# Side-chain replacements in a minibinder for orotate phosphoribosyltransferase

The target was orotate phosphoribosyltransferase from Coxiellaceae.

Target sequence: MQNKSLLDVLINNNVIKRGQFTLRSGEISPIYIDCRSLISDPSLLRAVSVALWNKIKPVKPNLLCGVPYTALPMATTISLEQNLPMLICRKEIKNYGTKKQVEGIFQVGQNCLMIEDVVTTGSSVLHVIEVLKNHGLHVTDIVALVDREQGGKETIKAAGCQLHSVYTLNEILHASFYSNKKI

Starting binder: EEDEDELEIVGEDGEENMFEIIEEFAEKAKKMSPKELRKKFKEIEKKLKKPKYKEMLRELKIIKERFEQ

This is the structural model for those sequences.
Amino acid sequence: MQNKSLLDVLINNNVIKRGQFTLRSGEISPIYIDCRSLISDPSLLRAVSVALWNKIKPVKPNLLCGVPYTALPMATTISLEQNLPMLICRKEIKNYGTKKQVEGIFQVGQNCLMIEDVVTTGSSVLHVIEVLKNHGLHVTDIVALVDREQGGKETIKAAGCQLHSVYTLNEILHASFYSNKKI
Amino acid sequence: EEDEDELEIVGEDGEENMFEIIEEFAEKAKKMSPKELRKKFKEIEKKLKKPKYKEMLRELKIIKERFEQ
Repeated sequence: MQNKSLLDVLINNNVIKRGQFTLRSGEISPIYIDCRSLISDPSLLRAVSVALWNKIKPVKPNLLCGVPYTALPMATTISLEQNLPMLICRKEIKNYGTKKQVEGIFQVGQNCLMIEDVVTTGSSVLHVIEVLKNHGLHVTDIVALVDREQGGKETIKAAGCQLHSVYTLNEILHASFYSNKKI
Repeated sequence: EEDEDELEIVGEDGEENMFEIIEEFAEKAKKMSPKELRKKFKEIEKKLKKPKYKEMLRELKIIKERFEQ
């Protein structure tokens, strides 16, 4: 499926919503992106996962890691389709019990591709990068469905990594003006 | 336990609906003269000067550029 056709499907299935939304940052946006709904549509989840993989297919990682938690279904779908093992990075280490923040089997020096649904400031991505590096893993590339263009790309670059995205917010905004009001 | 969902909708309140204003501008823009287009754009732009409207302002500019030709 071509990325333009996929964008229309994401809009028509309310993964990408138009309206007036007050985001947690306090920003008021005409666009809201809810990738949680992808778990209810396996064919759309697969299409999104194909689009993500196509953005980075020259890169050949040893491992996958979805940024918790909304990116885990996409990471899992890519894992199954590409036969690549994955890790899970816990969002937080609790003050009790657990010794490890990273779940899964890996070896020091392996390269891990990170998957994210939406990048805004990049703070969640940076946190996972640091966790993976502290476990002896290399991170060079992150792929996201949407880059909202809120500084995350620059922040990730400053950490020595590259952000790839299927869509930018600018592309989504340009797409929303030419069809019937449902786009 | 902290929630860092960057895209979580906090809510909508009684604020002026800038989405509807921008949608009306987009709908009427094709039929506006260049002078009318610039005048209406500046009127709406003034309402969007606060940093919280950065993405709404970007949308408005895209619409203006599209129909300014």

All structures and binding changes were predicted by computation, and none was confirmed by measurement.

## 1. Binder positions 7, 11 and 66

The first mutant changed leucine 7 to tyrosine, glycine 11 to glutamate and arginine 66 to tyrosine. Leu7, on a strand, had touched target Tyr32, and Arg66, on the third helix, target Tyr178; Gly11 had no steady partner.

Adding these replacements was predicted to tighten binding, and the mutant became the parent sequence. Tyr7 reached target Leu23, Tyr32 and Thr120, Tyr66 met Phe177 and Tyr178, and Glu11 stayed free. Broader aromatic packing probably helped, although neither tyrosine was tested alone.

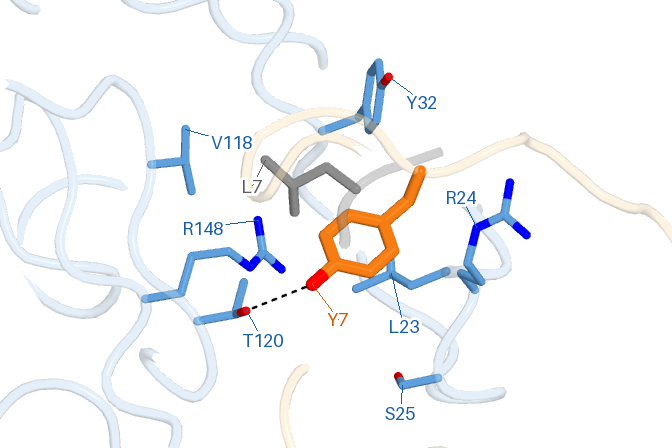
Leucine 7 (gray) to tyrosine (orange), with target residues including Leu23, Tyr32 and Thr120 in blue. Here and below, any dashes link polar atoms that lie close in one sampled model; the text goes by what most predictions agree on, which may be fewer bonds.

## 2. Binder positions 6, 9 and 27

This mutant changed glutamate 6 to alanine, isoleucine 9 to valine and glutamate 27 to glutamine. Glu6 had paired with target Arg36 and Ile9 had touched Phe21; binder Glu27 lacked a steady contact.

It was judged likely to bind about as well as the parent sequence, which was retained. Ala6 only grazed target Arg24, while Val9 touched Phe21 and Tyr32. The salt bridge appeared dispensable.

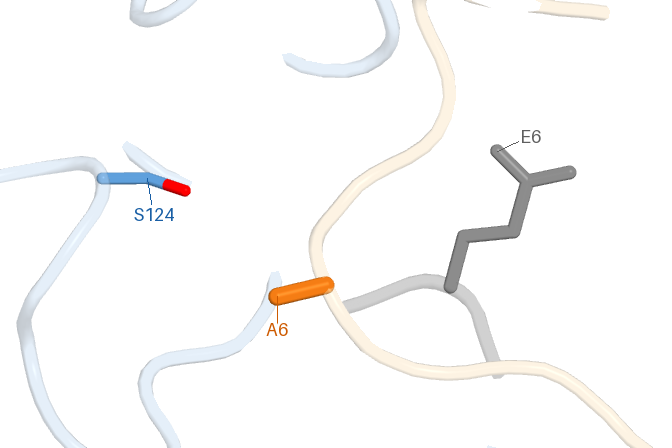
Glutamate 6 to alanine, superimposed, with target Ser124.

## 3. Binder positions 18 and 55

The replacements were methionine 18 to asparagine and glutamate 55 to lysine. Met18's backbone had hydrogen-bonded to target Gln20. Glu55 had bonded to Ser29 and Gln150 and paired with Arg148, despite lying near the target's acidic Glu27.

The result was a far looser predicted binder and was discarded. No reliable bound structure emerged. Lysine may have repelled Arg148, or losing methionine may have unsettled the binder's first helix.

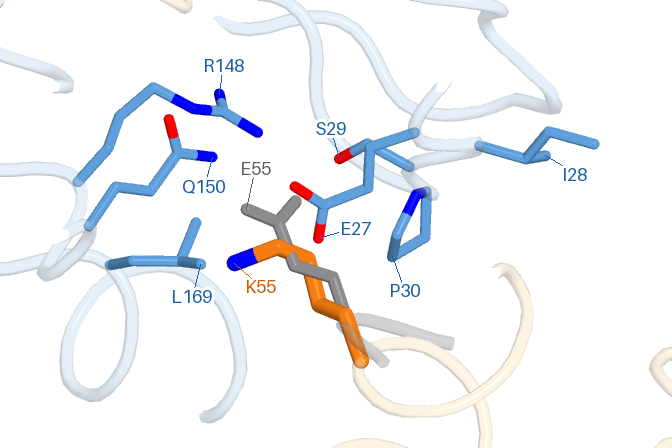
Glutamate 55 to lysine, overlaid on the earlier complex, with target Glu27, Ser29 and Arg148.

## 4. Binder positions 18, 23 and 26

The first helix received methionine 18 to alanine, glutamate 23 to lysine and alanine 26 to leucine. Besides Met18's backbone bond, Glu23 had engaged target Arg18 and Asn180, and Ala26 had brushed Phe177.

With these replacements, predicted binding weakened, and the parent sequence stayed. Ala18 kept the backbone bond and Leu26 packed against target Phe177, but Lys23 lost both partners. Reversing the charge near Arg18 was a plausible cause, though not an isolated one.

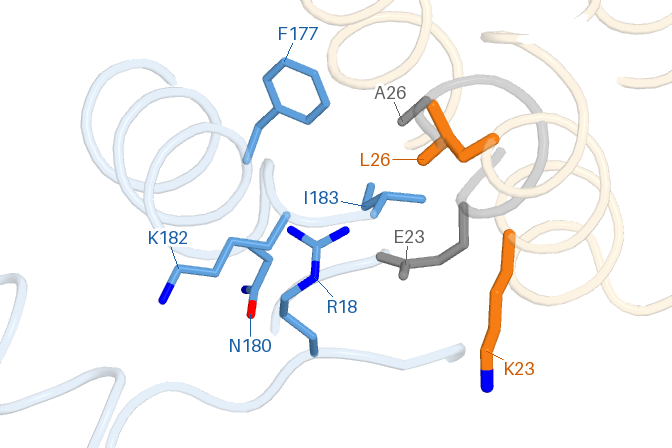
Alanine 26 to leucine and glutamate 23 to lysine, with target Arg18, Phe177 and Asn180.

## 5. Binder positions 2 and 4

The N-terminal loop received glutamate 2 to aspartate and glutamate 4 to aspartate. Only Glu4 had a steady contact, a hydrogen bond to target Thr120.

Predicted affinity was maintained, and neither replacement was kept. Asp2 grazed target Arg36 and Asp4 paired with Lys91, suggesting that this loop could exchange polar partners at little cost.

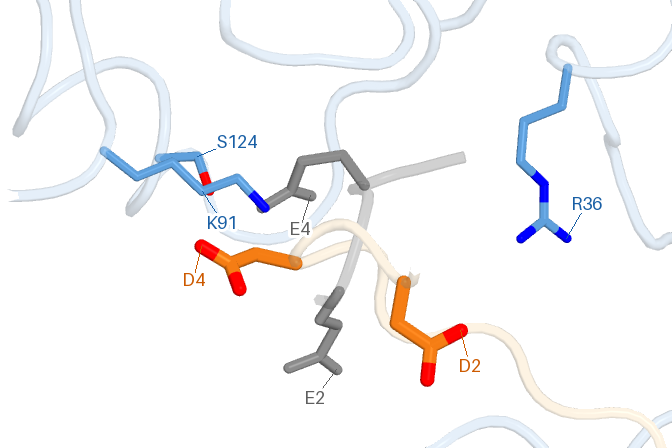
Glutamate to aspartate at positions 2 and 4, superimposed, with target Arg36 and Lys91.

## 6. Binder positions 5 and 8

This mutant changed aspartate 5 to arginine and glutamate 8 to lysine. Asp5 had lightly touched target Tyr32, Thr70 and Val118, and Glu8 had skimmed Thr22 through Arg24.

Adding both was expected to make no difference to binding, so the parent sequence stood. Arg5 brushed target Leu23 and Tyr32, and Lys8 had no steady partner. Charge probably mattered little at such marginal contacts.

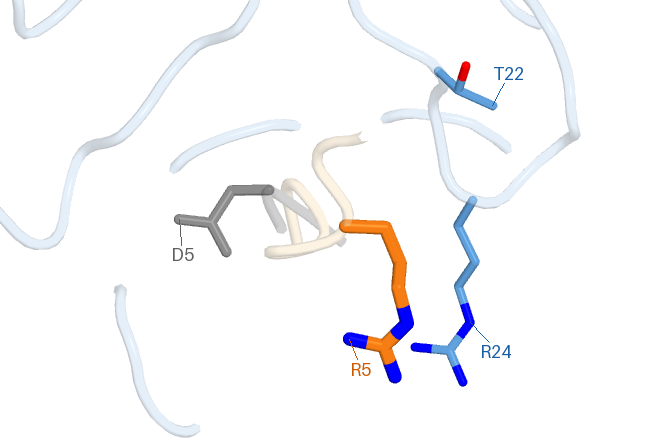
Aspartate 5 to arginine, superimposed, with target Thr22 and Arg24.

## 7. Binder positions 5, 52 and 55

The replacements were aspartate 5 to phenylalanine, lysine 52 to glutamate and glutamate 55 to glutamine. Asp5 had been peripheral, Lys52 had bonded backbone to backbone with target Ile28, and Glu55 had engaged Ser29, Arg148 and Gln150.

The mutant was predicted to bind less avidly than the parent sequence and was dropped. Phe5 met target Arg36 and Glu52 kept the backbone bond. Gln55 bonded to target Glu27 but lost its former polar links. That loss may have contributed, but the three effects could not be separated.

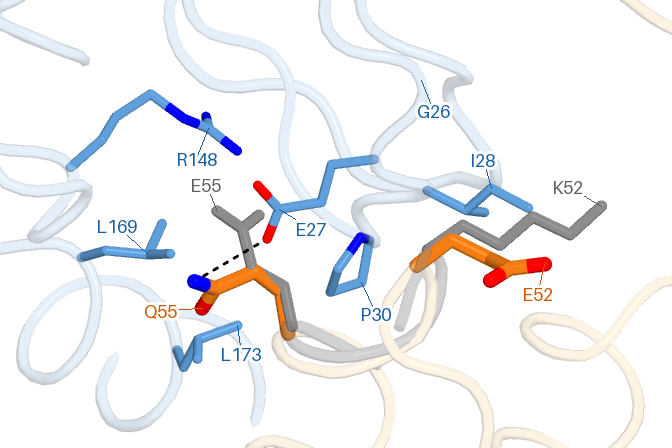
Glutamate 55 to glutamine and lysine 52 to glutamate, with target Glu27, Ile28 and Arg148.

## 8. Binder positions 1 and 59

This mutant changed glutamate 1 to glycine and glutamate 59 to tyrosine. Glu1 had grazed target Glu92, while Glu59, on the third helix, had rested against Pro30.

It was modelled as a tighter binder and became the parent sequence. Gly1 only skimmed the target, whereas Tyr59 covered target Pro30, Leu173 and Phe177 and hydrogen-bonded to Arg18. A ring with a polar tip suited this hydrophobic patch and its charged rim, making tyrosine the likelier contributor.

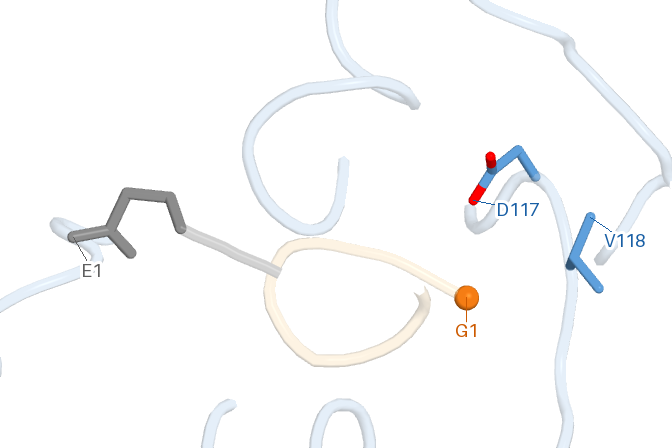
Glutamate 1 to glycine, superimposed, with target Asp117 and Val118.

## 9. Binder positions 6, 10 and 55

The replacements were glutamate 6 to arginine, valine 10 to alanine and glutamate 55 to isoleucine. Glu6 had by now formed a backbone bond with target Arg24, Val10 had touched Thr22, and Glu55 had retained its polar network.

With these replacements, predicted binding held steady, and none was adopted. Arg6 and Ala10 made little or no contact, while Ile55 packed against target Glu27, Ser29 and Pro30. The Arg148 salt bridge thus seemed nonessential, perhaps because nonpolar packing compensated.

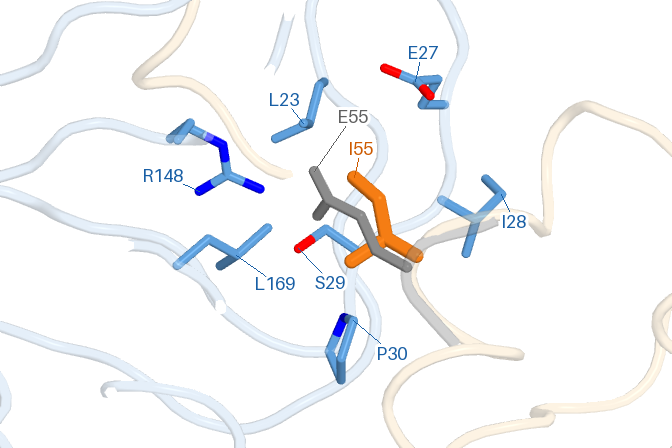
Glutamate 55 to isoleucine, with target Glu27, Ser29, Pro30 and Arg148.

## 10. Binder positions 6 and 63

This mutant changed glutamate 6 to aspartate and isoleucine 63 to methionine. The original residues had contacted target Arg24 and Phe177, respectively.

Computed affinity was maintained, leaving the parent sequence in place. Asp6 shifted its backbone bond to target Ser25, and Met63 still covered Phe177, which apparently accepted either hydrophobic side chain.

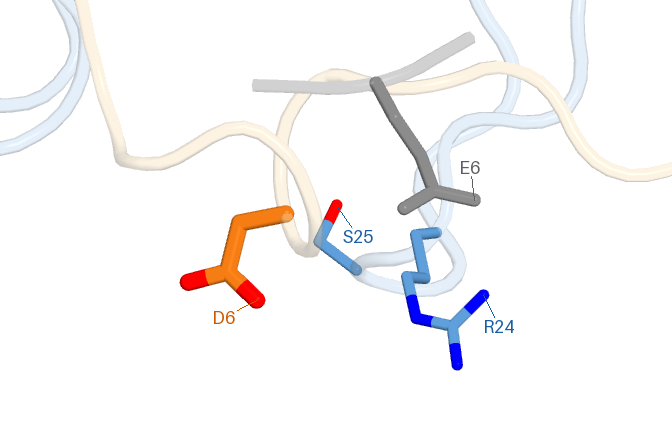
Glutamate 6 to aspartate, superimposed, with target Arg24 and Ser25.

## 11. Binder positions 17, 56 and 66

The replacements were asparagine 17 to glutamine, methionine 56 to arginine and tyrosine 66 to leucine. Asn17 had touched target Gln20, Met56 had nestled against Gln20, Ile28 and Pro30, and Tyr66 had covered Phe177 and Tyr178.

Adding them was predicted to weaken binding greatly, and they were rejected. No dependable complex was obtained. Forcing a charge into Met56's largely nonpolar site was a likely cause, possibly compounded by losing the ring at position 66.

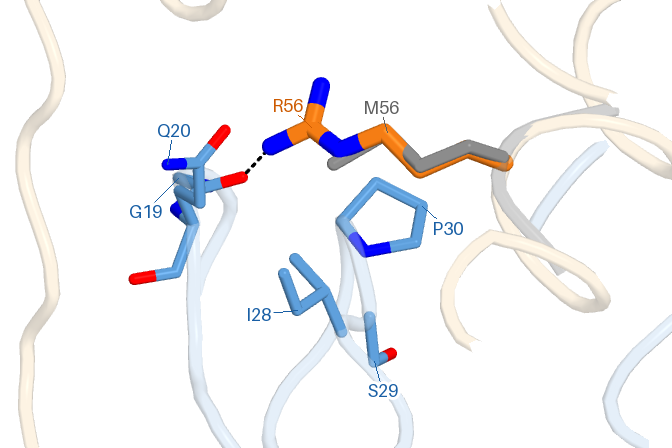
Methionine 56 to arginine, with target Gln20, Ile28 and Pro30.

## 12. Binder positions 4 and 56

This mutant changed glutamate 4 to aspartate and methionine 56 to isoleucine. Glu4 had no steady partner in this parent sequence; Met56 had spanned target Gln20, Ile28 and Pro30.

It was expected to bind far less avidly and was discarded. Asp4 grazed target Tyr69 and Thr70. Ile56 kept Ile28 and Pro30 but lost Gln20, as did binder Glu16 and Asn17. Since Asp4 had been tolerated earlier, the shorter, branched isoleucine was probably responsible.

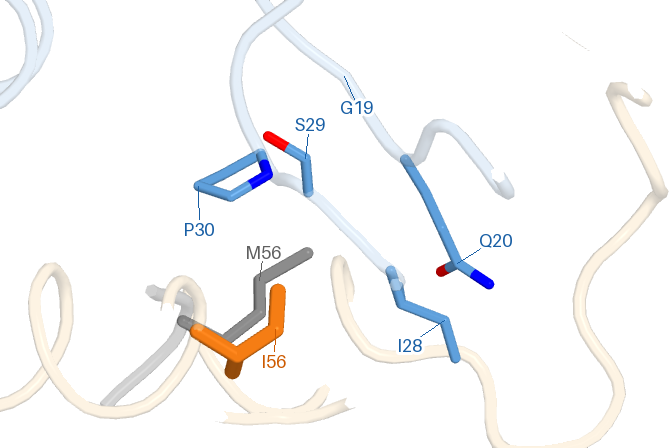
Methionine 56 to isoleucine, with target Gln20, Ile28 and Pro30.

## 13. Binder positions 1 and 8

The replacements were glycine 1 to glutamine and glutamate 8 to glutamine. Gly1 had skimmed target Glu116 through Val118, and Glu8 had shared a backbone bond with Thr22.

The mutant was predicted to bind as tightly as the parent sequence, which stayed. Gln1 had no steady partner and Gln8 only brushed target Gln20 and Thr22. Glycine's dispensability further implicated Tyr59 in the earlier gain.

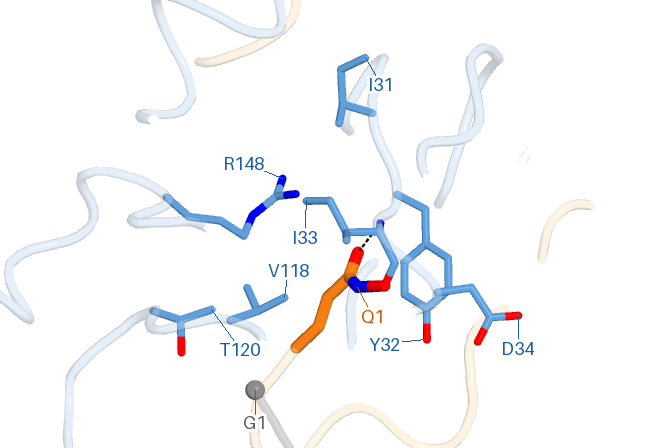
Glycine 1 to glutamine, with target Tyr32, Val118 and Thr120.

## 14. Binder positions 6 and 56

This mutant changed glutamate 6 to aspartate and methionine 56 to isoleucine. Glu6 had bonded to target Arg24, and Met56 had touched Gln20, Ile28 and Pro30.

With this pair, predicted binding weakened sharply, and the parent sequence was kept. Asp6 bonded to the backbone of target Arg24 and Ser25, but binder Ile56, Asn17 and Phe19 all lost Gln20. Asp6 had also been tolerated before, again suggesting that position 56 needed methionine's reach and flexibility.

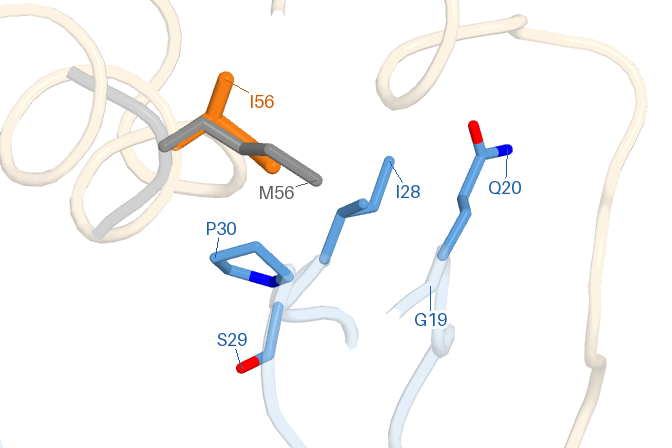
Methionine 56 to isoleucine, with target Gly19, Gln20, Ile28 and Pro30.

## 15. Binder positions 10, 16 and 17

One loop received valine 10 to isoleucine, glutamate 16 to arginine and asparagine 17 to leucine. Val10 had touched target Thr22, while Glu16's backbone and Asn17 had contacted Gln20.

Predicted affinity was maintained, and the mutant was not adopted. Only Leu17 kept a steady contact, with target Gln20, so the other two contacts probably contributed little.

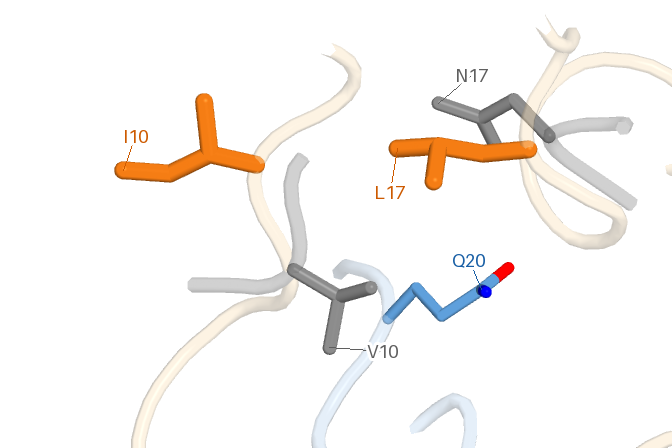
Valine 10 to isoleucine and asparagine 17 to leucine, superimposed, with target Gln20.

## What the predictions favored

Mutant 8 was the best design, with a confidently modelled interface and far better predicted binding than the start. It carried the replacements Gly1, Tyr7, Glu11, Tyr59 and Tyr66.

Final binder: GEDEDEYEIVEEDGEENMFEIIEEFAEKAKKMSPKELRKKFKEIEKKLKKPKYKEMLRYLKIIKEYFEQ

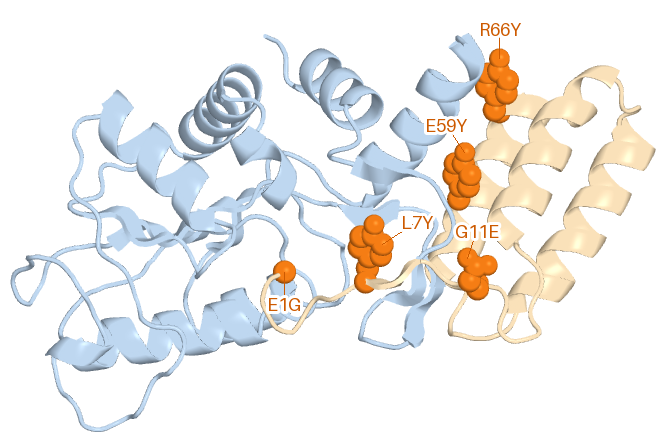
The final complex, with the target pale blue, the binder pale orange and the replaced side chains as orange spheres.

The predictions favored a binder whose third helix covered target Pro30, Leu173, Phe177 and Tyr178, using tyrosines at 59 and 66 and hydrophobic residues at 62, 63 and 67. Methionine at 56, spanning target Gln20, Ile28 and Pro30, appeared most critical. Tyr7 against target Tyr32, Phe19 beside Gln20 and Glu23 opposite Arg18 supported this core, along with backbone bonds from binder residues 18, 19 and 52. Position 55 accepted glutamate or isoleucine, and the N-terminal loop was broadly tolerant.

The clearest replacement to avoid was isoleucine at 56. Arginine at 56, lysine at 23 or 55, glutamine at 55 and loss of Met18 also accompanied weaker predicted binding, though always alongside other replacements.